The target is 5-methyltetrahydrofolate:corrinoid/iron-sulfur protein co-methyltransferase from Eubacteriales, possibly just one domain of it.

Target sequence: MEIIGELINTSRKLISEAVKKKDGQYIRNIAKLQQESGATYIDVNCGTFMQNEVETMEWLVDNVLQGCNLPLCIDSPNPLALDAGLGKSKNGRTMINSIK

Starting antibody Fv, numbered sequentially along each chain: VH: QVQLTESGPGLVAPSQSLSITCTVSGFSLLAYDVHWVRQPPGKGLEWLVVIQYDGKEGYNSALKSRLSISKDNSKSQVFLKMNSLQTDDTAMYYCARSSKMNYWGQGTTLTVSS VL: DIELTQSPATLSVTPGDSVSLSCRASQSIYGYLHWYQQKSHESPRLLIKYADSLDSGIPSRFSGSGSGTDFTLSINSVETEDFGMYFCQQSDETPYTFGGGTKLEIK

Predicted structure:
């Protein structure tokens, strides 16, 4: 059974504020909580963030990978952000959510 | 693999202009910002300018009147120009990728001397 | 412009000692603080990004902490290869700025 943790999304106010302030501990805590609550994948989505989506995705993925050991799904319509998210994991722990 | 390489004139007379090029490989200038940073001999690091992935520019406020930056995405090149050089512009000039500067070039030395 | 003040200016230590380097910002820069090592005749090398995240390939004896205005780089059990200059840098707002550096040298 696959249970996707979807809390790491910049459309959420607290996530957006953490990204804006580069509060990595908050992101790591959220990733940890999703794993402890039974998630089997973590979705990472920064498509609604108003600044540099590529660097934002890199930062988010880096912190999520530090906060849990689950596989990640990189969720973005921007192919450059998808590539950046995949570049942060060399162990096959990330995948693309190809919506379009 | 990510690489940045600076090339410039080496020696320039006072009042002349500097033109240096950062050639990048292993990443797209459409995805990442490139920064210029200089270091006078035996001294600390001074941030000069950025050209962002989307073409926006940001300048050191003390040097803004003398600096310009541009890029050619298709040639993977970033260009720095600095006018009205003086002897205290003598330094190592680096280009670096991203605001956290996780990749640096090896630098190119500029000496401003008459 | 945001001023970064590093202290001390010089640390003289013996390999095996543990040390802490300070960087203080003139205003809050949140988590937008990065640490670099620079050895003689080399380009700077990123050690810690965004205050507390090790860059890829950096030994785990390096760690970073802090947020807002006060930041610390710690080296647990200094190795001979660690001697050199250390700089902090902020990326909260342009112009980006560097601290004046701390020299880590052998006692």

The structures and binding effects described here may be plausible, but all were computed and none measured.

## Design 1: VH K100Y

VH K100Y replaced a CDR-H3 lysine that formed a salt bridge with target Glu58. The design was predicted to bind much worse than the starting antibody and had no reliable pose. Tyrosine has no positive charge to offer this acidic helix, which may have mattered in this background.

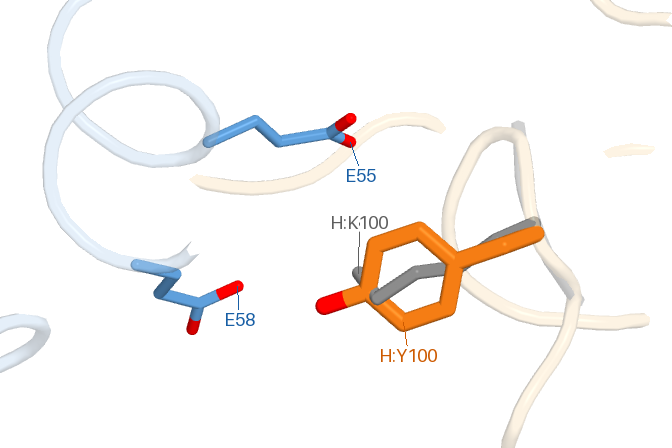
VH K100Y laid onto the earlier pose near Glu55 and Glu58, with the old side chain gray, the new one orange and target residues blue. Throughout, dashed lines are the polar contacts of just the one model drawn; the discussion ignores those that don't recur across predictions.

## Design 2: VL Y30S

In CDR-L1, VL Y30S removed a ring that rested against target Lys21. Predicted binding was essentially unchanged. Serine still touched Lys21, so the ring seemed dispensable. Elsewhere, VL Tyr50 replaced VH Ser98 as a hydrogen-bond partner of target Glu55. The mutation was not kept.

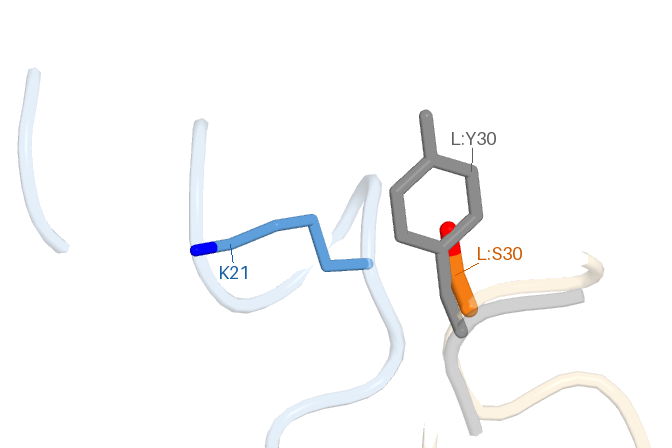
VL Y30S beside target Lys21.

## Design 3: VL D52E/S53G

VL D52E/S53G altered neighbors in CDR-L2. Asp52 had formed a salt bridge with target Arg28, while Ser53 only grazed target Arg28, Asp62, Asn63 and Gln66. This was a far poorer predicted binder, with no dependable placement. The longer acid may have misaligned the salt bridge, or glycine may have loosened the loop; neither was tested alone.

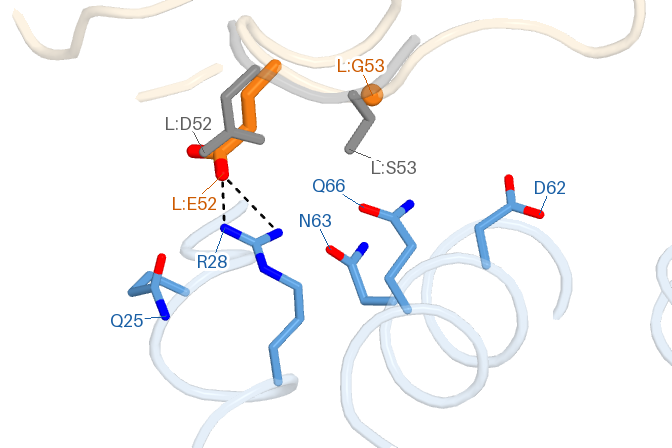
VL D52E/S53G with target Gln25, Arg28, Asp62, Asn63 and Gln66.

## Design 4: VH A31L

VH A31L enlarged a CDR-H1 alanine that sat against target Val54. The variant was predicted to bind much worse, and its position on the target was uncertain. Leucine suits a hydrophobic neighbor chemically, but there was probably too little room for it.

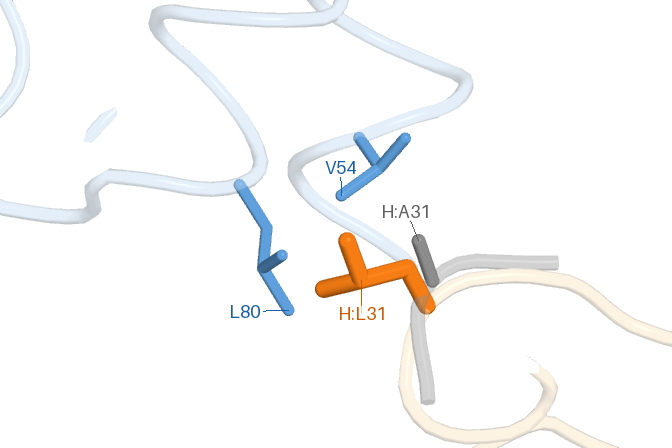
VH A31L laid onto the earlier pose, near target Val54 and Leu80.

## Design 5: VH S98R with VL Y32W

VH S98R changed a CDR-H3 serine hydrogen-bonded to target Glu55. VL Y32W changed a CDR-L1 tyrosine that lay along target Lys20, Lys21 and Lys22, hydrogen-bonding to the Lys20 backbone and to Lys22. Together they made a much poorer predicted binder that lacked a trustworthy pose. Both added bulk, and either could have crowded the interface.

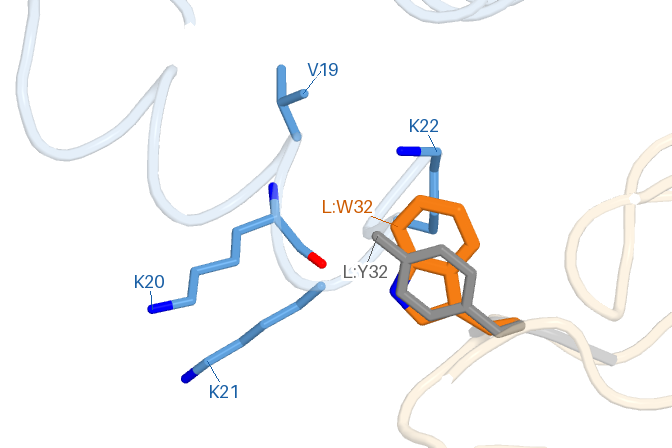
VL Y32W laid onto the earlier pose, beside target Val19, Lys20, Lys21 and Lys22.

## Design 6: VL S53L

VL S53L replaced the serine that skimmed target Arg28, Asp62, Asn63 and Gln66. The design was predicted to bind much better and became the best design so far. Leucine settled against Asp62 and Asn63, probably covering helix surface that serine had been too short to reach. Even polar residues offer carbon atoms for such packing.

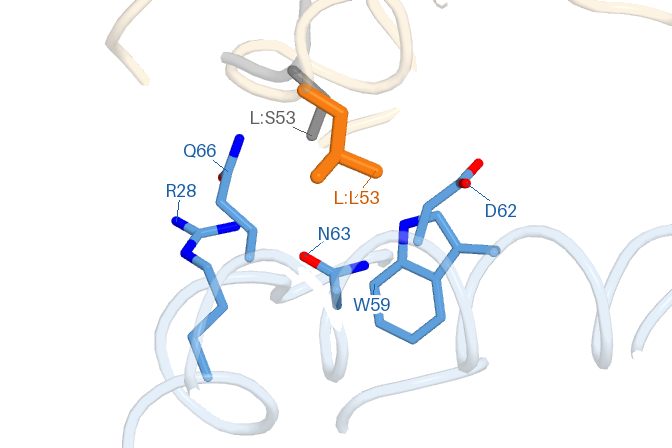
VL S53L with target Arg28, Trp59, Asp62, Asn63 and Gln66.

## Design 7: VH D33N/K100Y

On the Leu53 background, VH D33N/K100Y removed both a CDR-H1 negative charge close to target Glu55 and the lysine paired with target Glu58. Predicted binding held about level, and neither mutation was kept.

VH Asn33 lightly touched target Asn52 and Glu55, while VH Tyr100 leaned on Glu55 and hydrogen-bonded to Glu58. The VH Ser99 backbone gained a hydrogen bond to Glu55, and VH Tyr53 lost one to the Asn52 backbone. Unlike in design 1, the salt bridge was replaceable, perhaps because VL Leu53, VH Asn33 or both compensated.

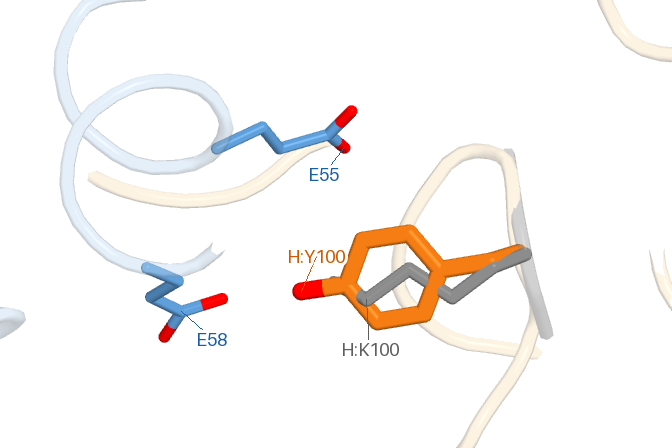
VH K100Y beside target Glu55 and Glu58.

## Design 8: VH D33N

VH D33N alone neutralized the aspartate near target Glu55. The design was neither a better nor a poorer predicted binder than the best design so far, and it was set aside. Asparagine only brushed target Asn52 and Glu55. The nearby like charges had apparently cost little.

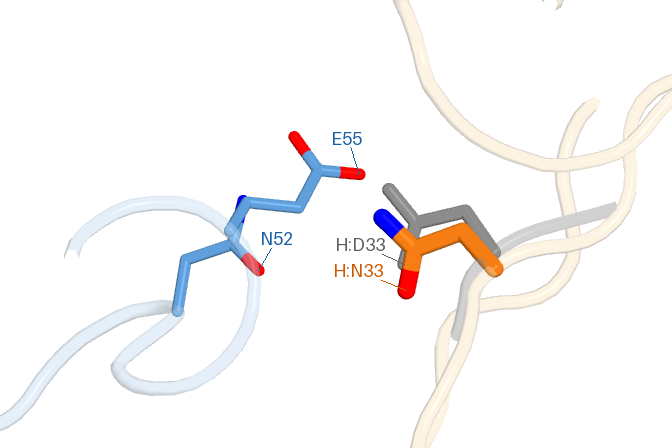
VH D33N near target Asn52 and Glu55.

## Design 9: VL Y32H

VL Y32H put a smaller ring in place of the tyrosine spanning target Lys20 to Lys22. The result was a better predicted binder, now the best design so far. Histidine kept the hydrogen bond to the Lys20 backbone and the packing on Lys22, but lost tyrosine's other contacts. A compact polar ring may fit more comfortably here, though the contacts alone do not explain the gain.

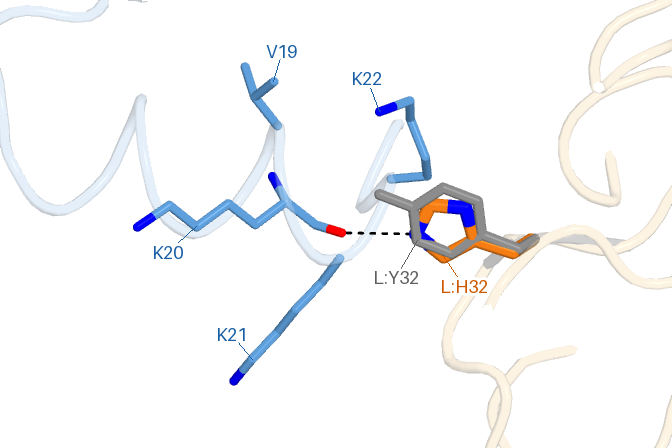
VL Y32H with target Val19, Lys20, Lys21 and Lys22.

## Design 10: VH D54K with VL L54R

VH D54K in CDR-H2 and VL L54R in CDR-L2 placed positive charges where neither original residue had a stable target contact. The design was predicted to bind about as well as the best design so far and was not retained. VH Lys54 just reached target Gln51, and VL Arg54 made no lasting contact. Both probably lay too far out to matter.

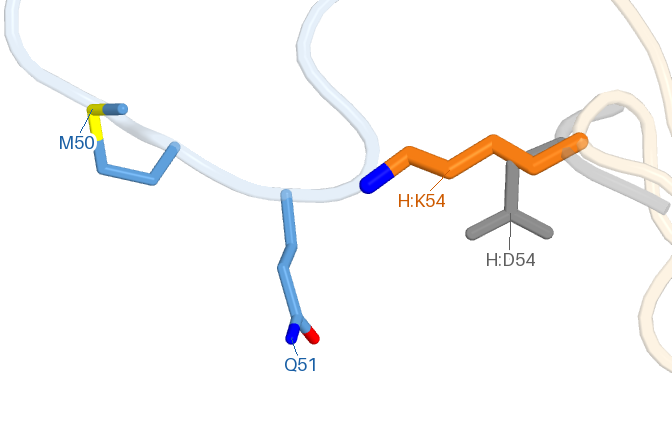
VH D54K near target Met50 and Gln51.

## Design 11: VH S98D with VL G31F

VH S98D changed a serine that by now only grazed target Glu55. VL G31F changed a CDR-L1 glycine whose backbone hydrogen-bonded to that of target Lys21. This pair was predicted to bind far worse, with no convincing pose. Aspartate could have repelled Glu55, and phenylalanine could have obstructed the close backbone approach, but their effects cannot be separated.

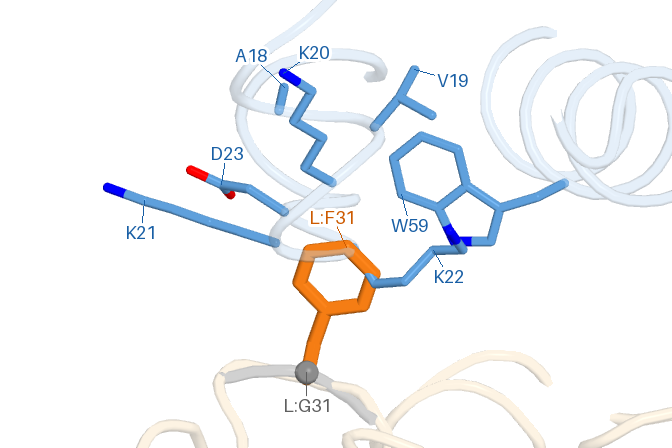
VL G31F laid onto the earlier pose, near target Ala18 through Asp23 and Trp59.

## Design 12: VH L30I

VH L30I reshaped a CDR-H1 leucine in faint contact with target Leu80. Predicted binding hardly moved, so leucine stayed. Isoleucine did pack against Leu80, but exchanging similar hydrophobic side chains at the edge of the site probably changed little overall.

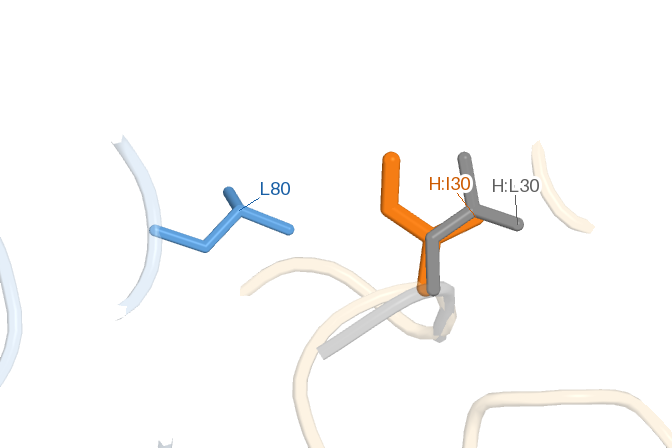
VH L30I beside target Leu80.

## Design 13: VH Y32N

VH Y32N removed a CDR-H1 ring that lay against target Val54 and Glu58 and hydrogen-bonded to Glu58. A much poorer predicted binder resulted. Asparagine held no steady contact with the target, and a new hydrogen bond from VL Tyr50 to target Glu55 did not compensate. The position likely needs tyrosine's reach and broad face, beyond mere polarity.

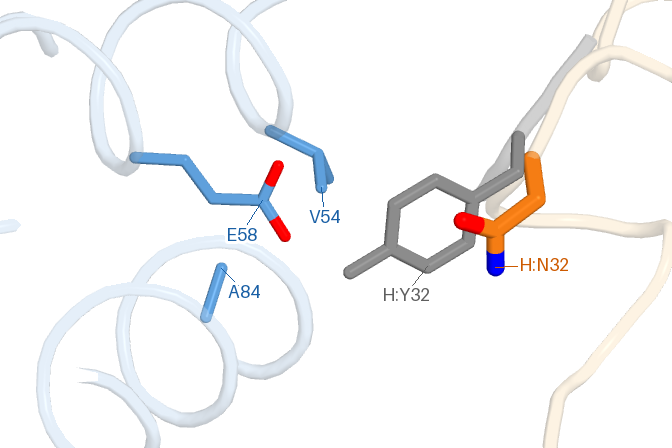
VH Y32N with target Val54, Glu58 and Ala84.

## Design 14: VL Y50W/L53F

VL Y50W/L53F enlarged two CDR-L2 residues. Tyr50 had rested on target Lys22 and Trp59, and Leu53 at this stage on target Asn63. The design was predicted to bind better and became the best design so far.

Trp50 kept those partners and added target Glu55, while Phe53 covered target Asp62, Asn63 and Gln66. VH Asp33 also no longer sat close to Glu55. Broader coverage of the helix is a likely reason, though the credit belongs to the pair.

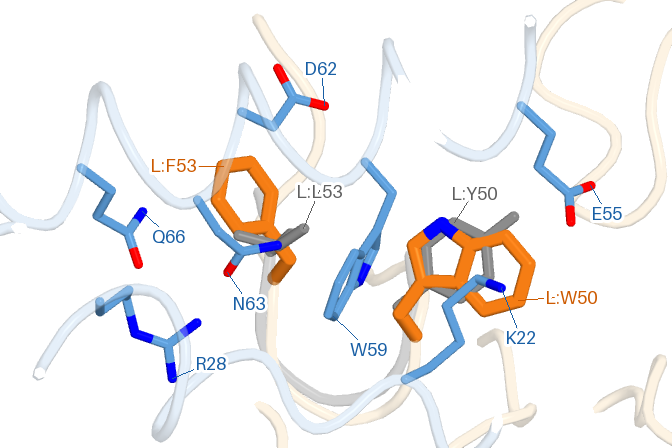
VL Y50W/L53F with target Lys22, Arg28, Glu55, Trp59, Asp62, Asn63 and Gln66.

## Design 15: VL H32Y/W50Y

VL H32Y/W50Y restored two original tyrosines while leaving Phe53. His32 had engaged the target's Lys20 backbone and Lys22, and Trp50 had covered target Lys22, Glu55 and Trp59. This was a far poorer predicted binder with no reliable pose, and it was dropped. Its sequence differed from design 6 only by phenylalanine instead of leucine at VL 53, suggesting that Phe53 depended on His32, Trp50 or both.

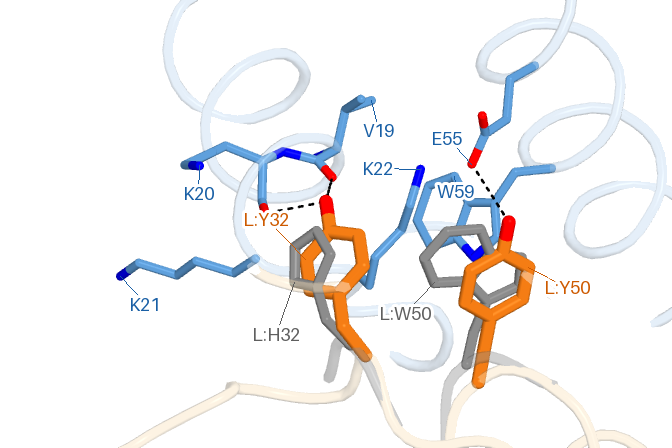
VL H32Y/W50Y with target Val19 through Lys22, Glu55 and Trp59.

## What the predictions favor

The best overall was design 14, carrying VL Y32H/Y50W/S53F and an unchanged VH. It had a confidently modelled interface and was predicted to bind much better than the starting antibody.

Final sequence: VH: QVQLTESGPGLVAPSQSLSITCTVSGFSLLAYDVHWVRQPPGKGLEWLVVIQYDGKEGYNSALKSRLSISKDNSKSQVFLKMNSLQTDDTAMYYCARSSKMNYWGQGTTLTVSS VL: DIELTQSPATLSVTPGDSVSLSCRASQSIYGHLHWYQQKSHESPRLLIKWADFLDSGIPSRFSGSGSGTDFTLSINSVETEDFGMYFCQQSDETPYTFGGGTKLEIK

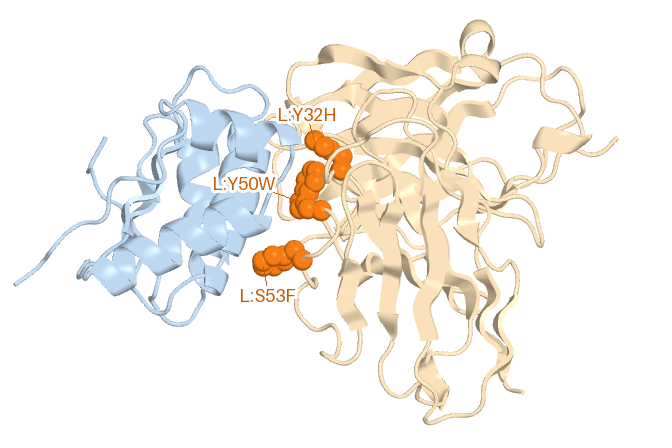
The final complex, with the target pale blue, the binder pale orange and side chains that differ from the start as orange spheres.

The predictions favor broad packing from CDR-L2 onto the target helix running from Glu55 to Gln66. VL 53 preferred a sizable hydrophobic side chain: leucine, or phenylalanine when accompanied by VL His32 and Trp50. Against target Lys20 to Lys22, they favor a compact polar ring at VL 32, with VL Gly31 retained for its backbone hydrogen bond.

On VH, they favor Tyr32 against target Val54 and Glu58, and a small residue at position 31. The best design also kept salt bridges from VH Lys100, VL Lys49 and VL Asp52 to target Glu58, Asp62 and Arg28, respectively, although Lys100 was replaceable in one background and Lys49 was never varied. VL 30 and VH 30, 33 and 54 tolerated the changes tried.

The clearest things to avoid are leucine at VH 31 and asparagine at VH 32. Bulk at VL 31 or 32, charge at VH 98, and VL D52E/S53G also deserve caution, though those mutations lowered predicted binding in pairs and were never tested singly.